User: What is the starting design, and how does it sit on its target?

Target, the small subunit of molybdopterin converting factor from Natrinema: METEVTVYGPLRSATGDKTVVLEWAGGIVADALAALVDAYPRAASHLYDGDAVRASVRVSLAGDRAGLEEPVPEGAALAVVPAVQGGSRH

Starting minibinder, 91 residues: SIILGFPEITPDGRLRMMILERKDGKYTIYIFRLEGGRWRMLARNKEIDDYREALRQVRRELEEDLKEPYSEEMKRKFRRYIRIIEELERQ

Folding the sequences together gives this model.
Amino acid sequence: METEVTVYGPLRSATGDKTVVLEWAGGIVADALAALVDAYPRAASHLYDGDAVRASVRVSLAGDRAGLEEPVPEGAALAVVPAVQGGSRH
Amino acid sequence: SIILGFPEITPDGRLRMMILERKDGKYTIYIFRLEGGRWRMLARNKEIDDYREALRQVRRELEEDLKEPYSEEMKRKFRRYIRIIEELERQ
Repeated sequence: METEVTVYGPLRSATGDKTVVLEWAGGIVADALAALVDAYPRAASHLYDGDAVRASVRVSLAGDRAGLEEPVPEGAALAVVPAVQGGSRH
Repeated sequence: SIILGFPEITPDGRLRMMILERKDGKYTIYIFRLEGGRWRMLARNKEIDDYREALRQVRRELEEDLKEPYSEEMKRKFRRYIRIIEELERQ
């Protein structure tokens, strides 16, 4: 199953691009995050605290905010916003 | 056709390969992992139209990997590859 994933902030350094396509077995949002980290290990620290997804991580599924236990339909696009880093700068 | 390939051992001991492919005038970066004697694709980027942009993306990936706790041997390989990519970017 292929899923388009758009990443934001420091996750872009982990993936090297703002959008990637995962090849994975499918499942729930939590499974997609695990597949993202499997492909891009540098993403782990932005998404997980130990084995748990960080509470500050936000996920959108097909444009709507999604919980970790929501199924990811074939063809749906995922957006992942990691834990916030530091304060504002200019 | 495969233009560049970067086998590596990640800090957690996994064998990984980043490949830059050119097909139909477009460029794609693939991530593979060795599993059971076979390379399995884990992800790919969206197609990139510009060769130099694709090279820059590969170089930035290697530069980010230098910040990770890779062995000194792997870091020396990454630095060598970065220099090669920088030369290709100038052509």

Reply: The binder's fourth strand pairs with the target's strand at Val21 and Glu23. Basic side chains meet the target's Glu2, Glu4 and Asp38, while acidic ones on the binder's first helix face the target's Arg42. All structures and binding changes here are computed predictions, not measurements. Each mutant is built on, and compared with, the running best.

User: What do Ile31→Phe and Asn45→Arg do to the binder?

Reply: Ile31 rests against the target's Ala39 and Tyr40, and Asn45 grazes its Asp17, Thr19 and Val20. Predicted affinity decreases sharply, and no reliable complex emerges. Either larger side chain may crowd the interface.

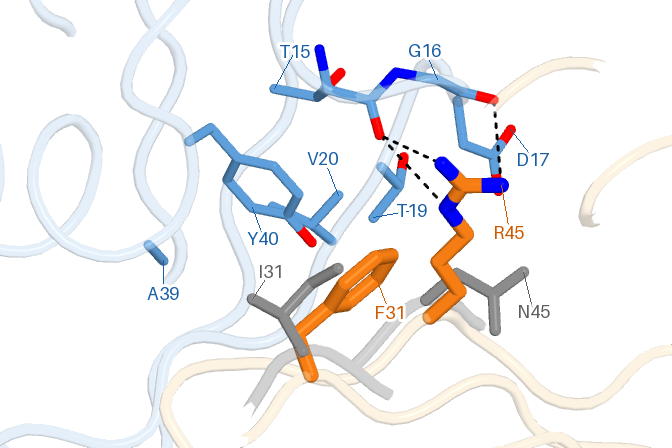
Ile31→Phe and Asn45→Arg near the target's Tyr40 and Val20, with old side chains gray, new ones orange and target residues blue. The close-ups each come from a single predicted structure, whose polar contacts are dashed; the text counts only contacts that most of the models share.

User: And Arg16→Lys with Glu68→Leu?

Reply: Arg16 hydrogen-bonds to the target's Ala39 backbone, and Glu68 lies against its Arg42. This mutant shows a large decrease in predicted affinity. Its placement is uncertain, so contacts cannot explain the loss.

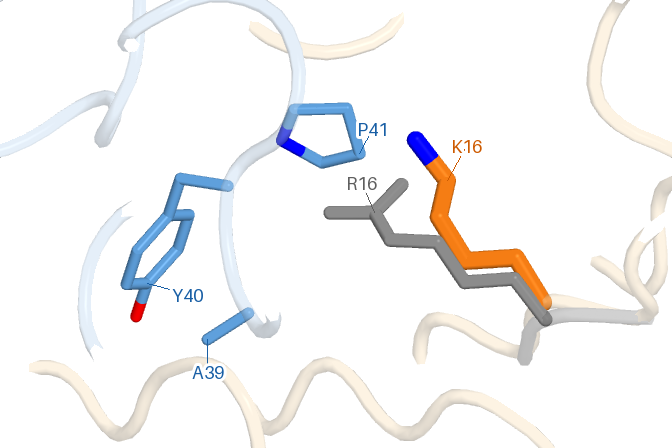
Arg16→Lys, overlaid on the earlier pose, by the target's Ala39 and Pro41.

User: What about Arg33→Val and Asn45→Leu?

Reply: Arg33 forms a salt bridge with the target's Asp38, while Asn45 only skims the target. Predicted affinity decreases steeply, with no dependable pose. Valine cannot make that bridge, though Leu45 may also contribute.

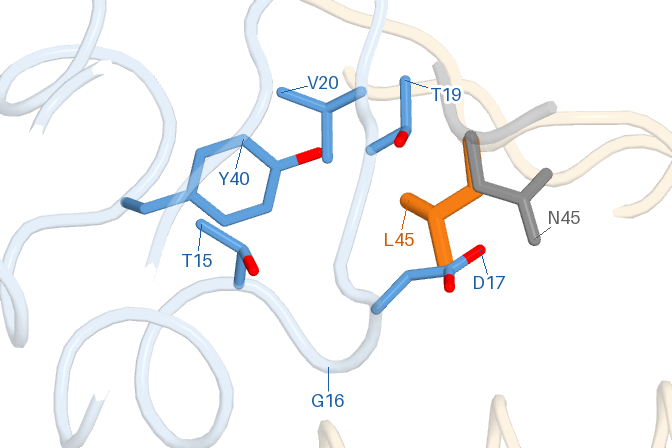
Asn45→Leu beside the target's Asp17, Thr19 and Val20.

User: Suppose Arg44→Lys comes with Glu64→Arg.

Reply: Arg44 bridges to the target's Glu2 and holds its Val21 through backbone and side chain. Glu64 touches the target's Ser13 and Arg42. The result is a large decrease in predicted affinity and an unresolved binding mode. Arg64 might repel the target's Arg42, or lysine may reach Glu2 poorly.

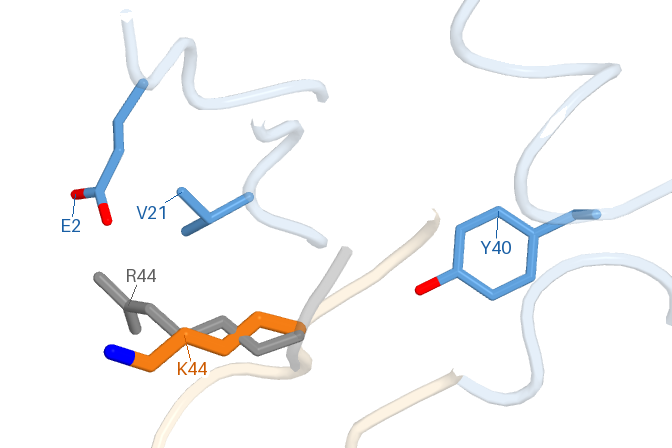
Arg44→Lys, overlaid on the earlier pose, near the target's Glu2 and Val21.

User: How do Gln57→Lys and Pro69→Gly fare?

Reply: Gln57, in the first helix, hydrogen-bonds to the target's Gly16 backbone; Pro69 has no lasting contact. Predicted affinity increases, and this becomes the running best. Lys57 forms a salt bridge with the target's Asp17, a plausible source of the gain, although Gly69 arrives with it.

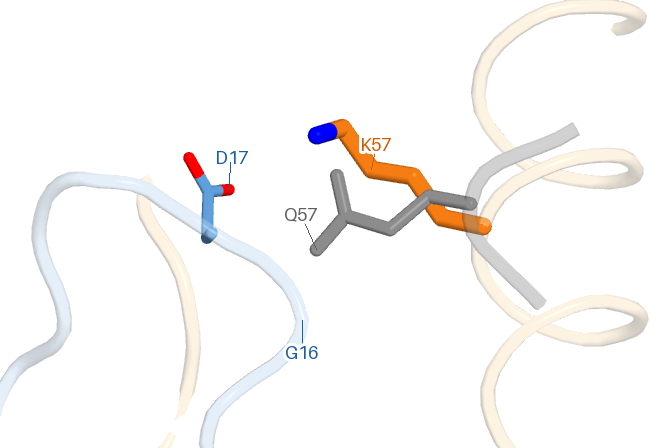
Gln57→Lys at the target's Gly16 and Asp17.

User: What of Arg14→Glu, Arg16→Lys, Leu42→Asp and Glu68→Leu together?

Reply: Arg14, Arg16 and Leu42 engage the target around Asp38 and Ala39, Leu42 also pairs with its Glu23 backbone, and Glu68 touches its Arg42. Predicted affinity decreases greatly, without a credible pose. New acids near the target's Asp38 are probably unwelcome, but the other two replacements already fare badly as a pair.

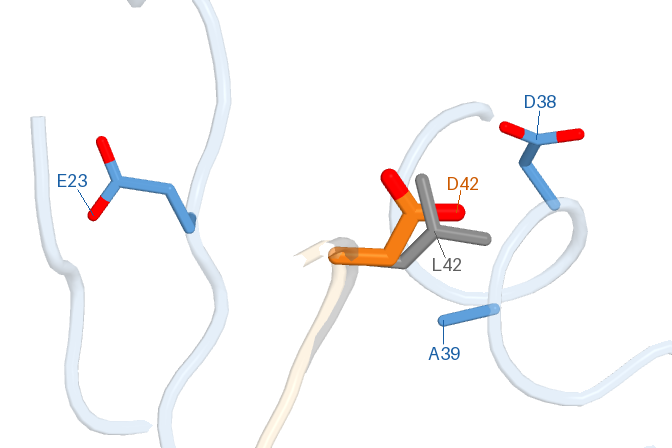
Leu42→Asp near the target's Glu23, Asp38 and Ala39.

User: And Met41→Arg with Asn45→Thr?

Reply: Met41 leans on the target's Glu23, and Asn45 makes only glancing contacts. Here predicted affinity increases, so both carry forward. Arg41 keeps the packing and adds a salt bridge to Glu23, which likely helps. Compact Thr45 just brushes the target's Asp17.

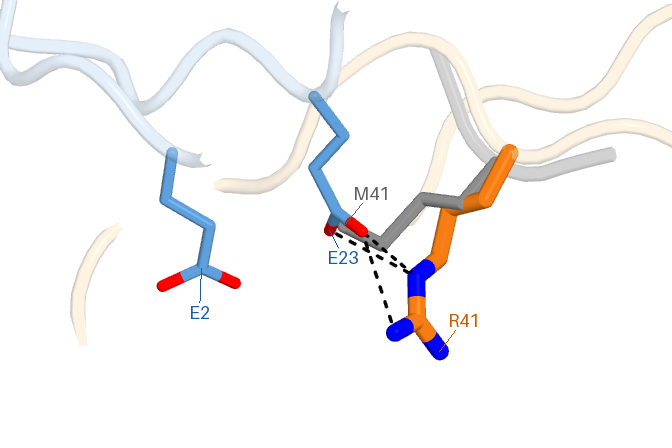
Met41→Arg beside the target's Glu2 and Glu23.

User: What happens with Phe6→Leu, Glu8→Lys, Arg16→Leu and Arg60→Lys?

Reply: Only Arg16 has steady contacts, bonding to the target's Asp38 and Ala39 backbone and touching its Pro41. The mutant increases predicted affinity and takes over as the running best. Leu16 gives up the hydrogen bonds but stays against Pro41, and the binder's Ile31 gains contact with Ala39. Nonpolar packing may suffice here, though no single replacement can take the credit.

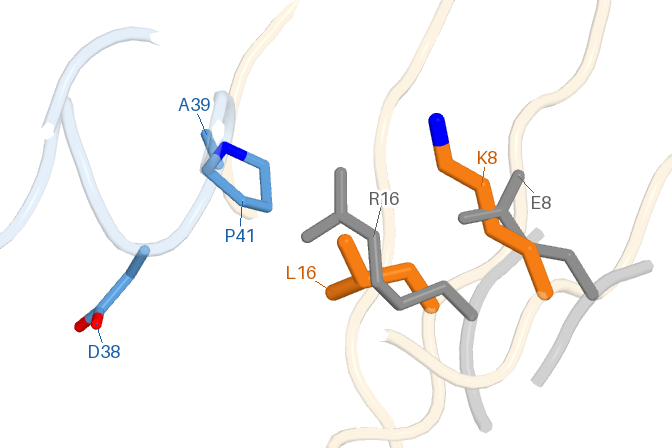
Arg16→Leu and Glu8→Lys, with the target's Asp38, Ala39 and Pro41.

User: How about Ala43→Met and Arg44→Val?

Reply: Ala43 sits against the target's Tyr40, and Arg44 now bridges both Glu2 and Glu23 there. Predicted affinity decreases heavily, and the binder finds no convincing position. Valine lacks the charge, and methionine may be too bulky for alanine's spot.

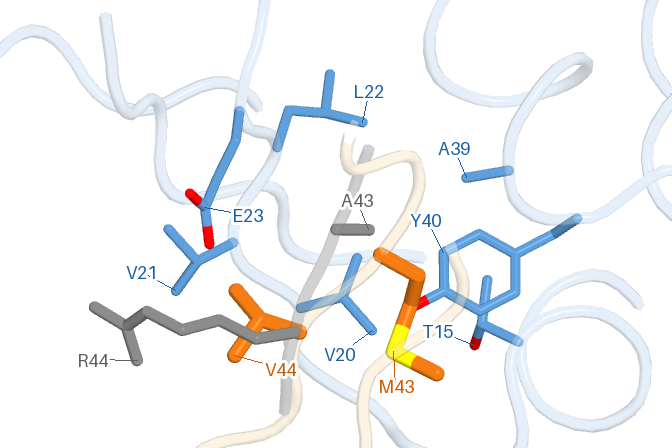
Ala43→Met and Arg44→Val, overlaid on the earlier pose, near the target's Val21, Glu23 and Tyr40.

User: What do Thr10→Leu and Leu62→Phe bring?

Reply: Thr10 hardly reaches the target's Pro41, and Leu62 has no regular contact. An increase in predicted affinity makes this the running best. Leu10 settles onto Pro41, whose nonpolar ring should suit it, and the binder's Glu61 gains a backbone hydrogen bond with the target's Arg42. Phe62 could act indirectly.

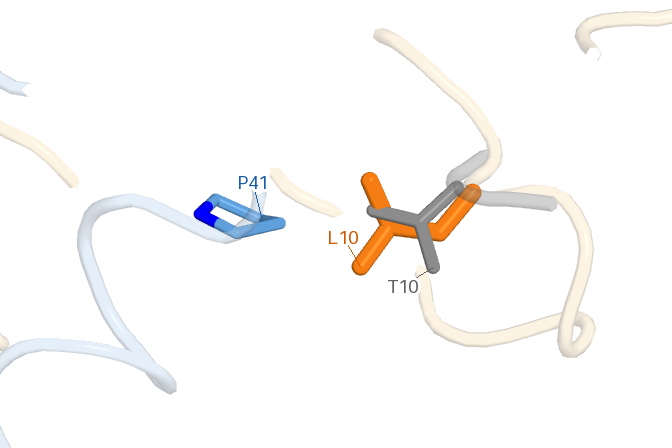
Thr10→Leu at the target's Pro41.

User: And Gly5→Ala with Ile19→Val?

Reply: Neither strand residue consistently touches the target. Predicted affinity is essentially unchanged, and the running best stands. The new side chains make no steady contact either.

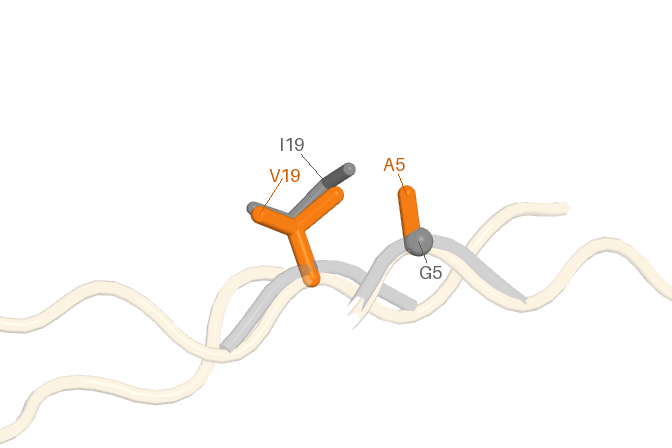
Gly5→Ala and Ile19→Val, with no target residue near enough to draw.

User: What about Arg33→Tyr and Arg44→Lys?

Reply: Arg33 bridges to the target's Asp38, and Arg44 to its Glu2 and Glu23. Predicted affinity decreases sharply, leaving no trustworthy pose. Tyrosine is uncharged, and lysine may not span two acids as arginine's broad tip can.

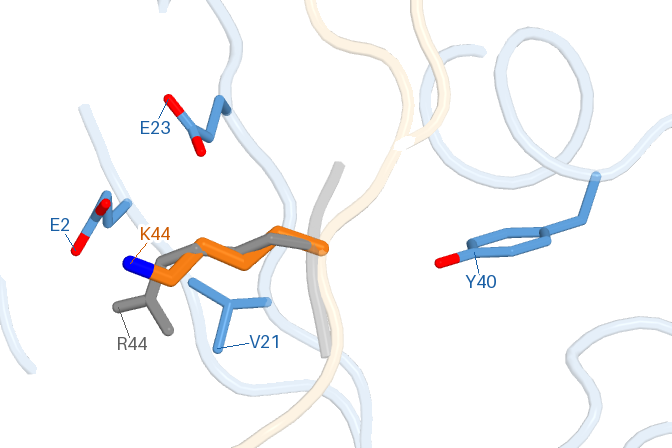
Arg44→Lys, overlaid on the earlier pose, by the target's Glu2, Val21 and Glu23.

User: Suppose Arg33→Met joins Lys57→Gln.

Reply: The old residues pair with the target's Asp38 and Asp17, respectively. A large decrease in predicted affinity follows. Met33 loses steady contact, Gln57 merely grazes the target's Gly16 and Asp17, and the binder's Arg44 lets go of Glu23. The missing salt bridges probably account for it.

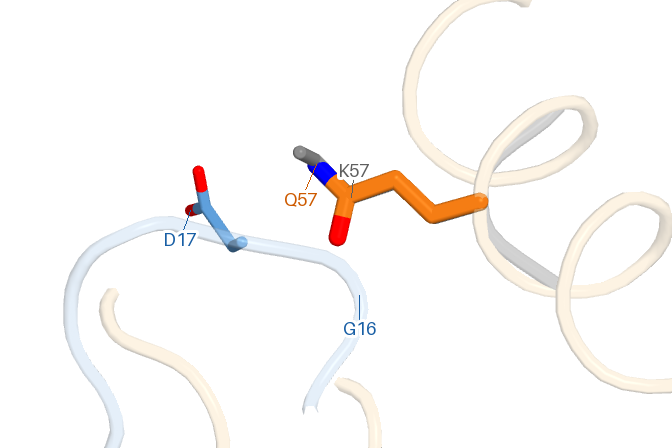
Lys57→Gln near the target's Gly16 and Asp17.

User: How do Arg41→Met, Lys57→Arg, Asp65→Asn and Gly69→Asn fare?

Reply: Arg41, Lys57 and Asp65 bridge to the target's Glu23, Asp17 and Arg42, respectively; Gly69 has no steady partner. Predicted affinity stays about level, so nothing carries forward. Arg57 keeps its bridge, Met41 still packs on Glu23, and Asn65 hydrogen-bonds to Arg42. The charges at 41 and 65 seem dispensable in this combination.

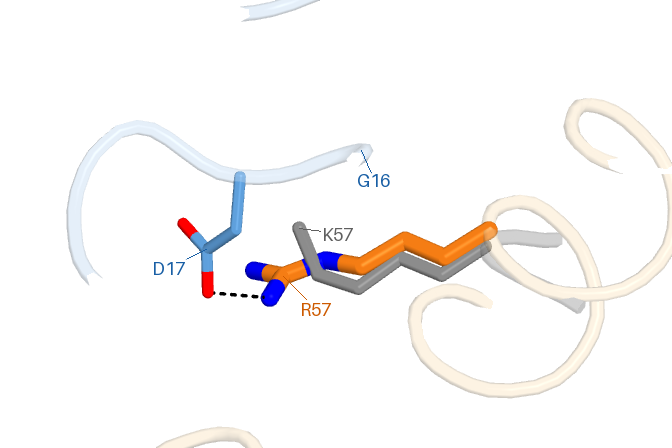
Lys57→Arg at the target's Gly16 and Asp17.

User: And Lys57→Tyr with Glu68→Arg?

Reply: Lys57 pairs with the target's Asp17, and Glu68 rests on its Arg42. For this mutant, predicted affinity decreases greatly. Tyr57 trades the salt bridge for contact with the target's Gly16 and a hydrogen bond to its Thr15 backbone. Arg68 puts positive charge beside Arg42. Both plausibly hurt.

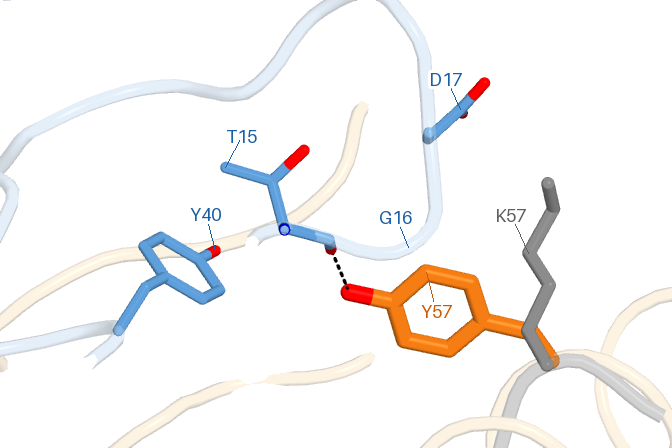
Lys57→Tyr by the target's Thr15, Gly16 and Asp17.

User: What of Lys8→Glu, Ile31→Val, Arg44→Leu and Lys46→Arg?

Reply: Lys8 lies near the target's like-charged Arg42, and Ile31 touches its Ala39 and Tyr40. Arg44 bridges to its Glu2 and Glu23, and Lys46 to its Glu4. Predicted affinity decreases by a wide margin. Val31 and Arg46 preserve their contacts, while Leu44 holds the target's Val21 but loses its salt bridges. That is the likeliest cause, even though the binder's Arg41 picks up Glu2.

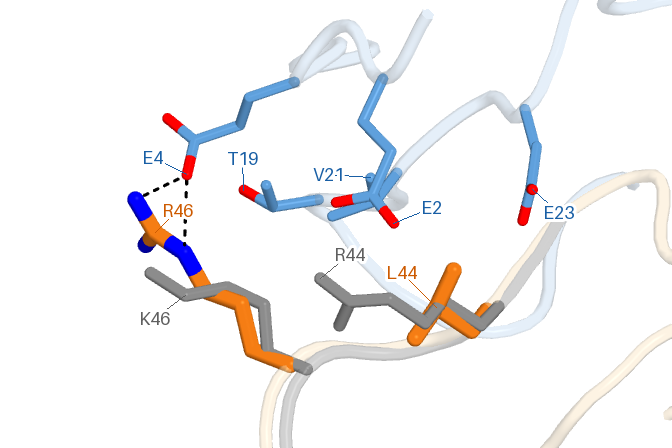
Arg44→Leu and Lys46→Arg near the target's Glu2, Glu4, Val21 and Glu23.

User: What about Arg44→Glu and Glu61→Leu?

Reply: Arg44 pairs with the target's Glu2 and Glu23, and Glu61 with its Arg42. Predicted affinity decreases steeply, and the pose becomes unreliable. Glu44 would presumably repel those acids, and leucine cannot form a salt bridge.

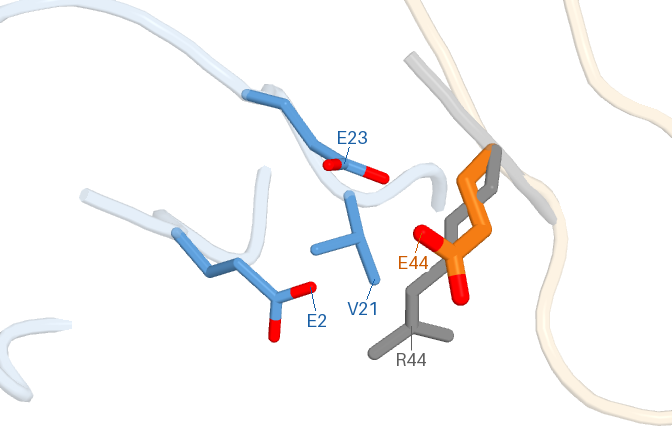
Arg44→Glu, overlaid on the earlier pose, by the target's Glu2, Val21 and Glu23.

User: And Tyr30→Thr with Lys57→Asp?

Reply: Tyr30 brushes the target's Glu23, and Lys57 bridges to its Asp17. Predicted affinity decreases, so the running best holds. Thr30 loses contact, Asp57 only skims the target's Gly16, and the binder's Arg44 releases Glu23. Position 57 again appears to prefer a positive charge.

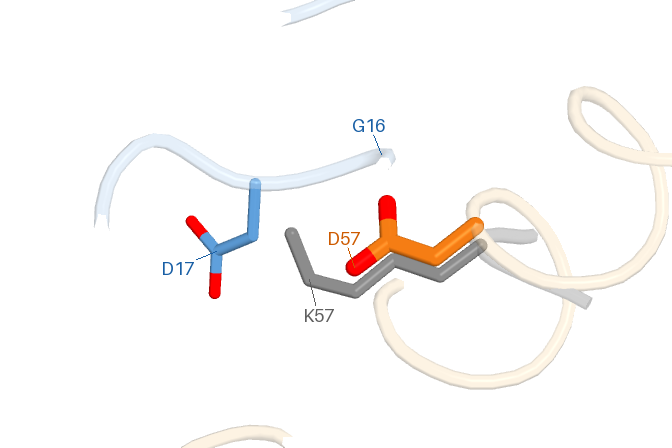
Lys57→Asp near the target's Gly16 and Asp17.

User: Which design comes out best overall?

Reply: The one combining Phe6→Leu, Glu8→Lys, Thr10→Leu, Arg16→Leu, Met41→Arg, Asn45→Thr, Gln57→Lys, Arg60→Lys, Leu62→Phe and Pro69→Gly. Its predicted affinity is far above the start's, and its interface is modelled with confidence.

Final sequence: SIILGLPKILPDGRLLMMILERKDGKYTIYIFRLEGGRWRRLARTKEIDDYREALRKVRKEFEEDLKEGYSEEMKRKFRRYIRIIEELERQ

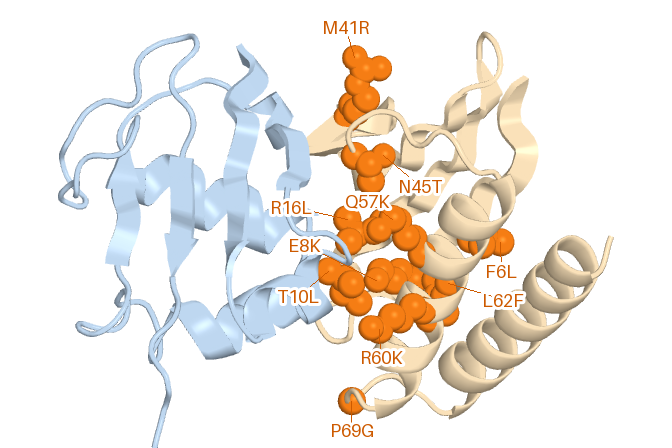
The final complex, with the target pale blue, the binder pale orange and side chains that differ from the start as orange spheres.

User: So what does this target want from a binder?

Reply: The predictions favor strand pairing through binder positions 42 and 44, flanked by positive charges: Arg44 for the target's Glu2 and Glu23, Arg14 and Arg33 for its Asp38, Lys46 for its Glu4, and lysine or arginine at 57 for its Asp17. Every mutant replacing Arg33 or Arg44 loses heavily, although none isolates either.

They also favor leucines at 10 and 16 against the target's Pro41, Ile31 and Ala43 against its Tyr40, and glutamates at 61, 64 and 68 around its Arg42. Positions 41 and 65 look more forgiving. With replacements always grouped, the cautions are inferences: avoid added bulk at 31, 43 and 45, acids facing the target's acids, and arginine at 64 or 68.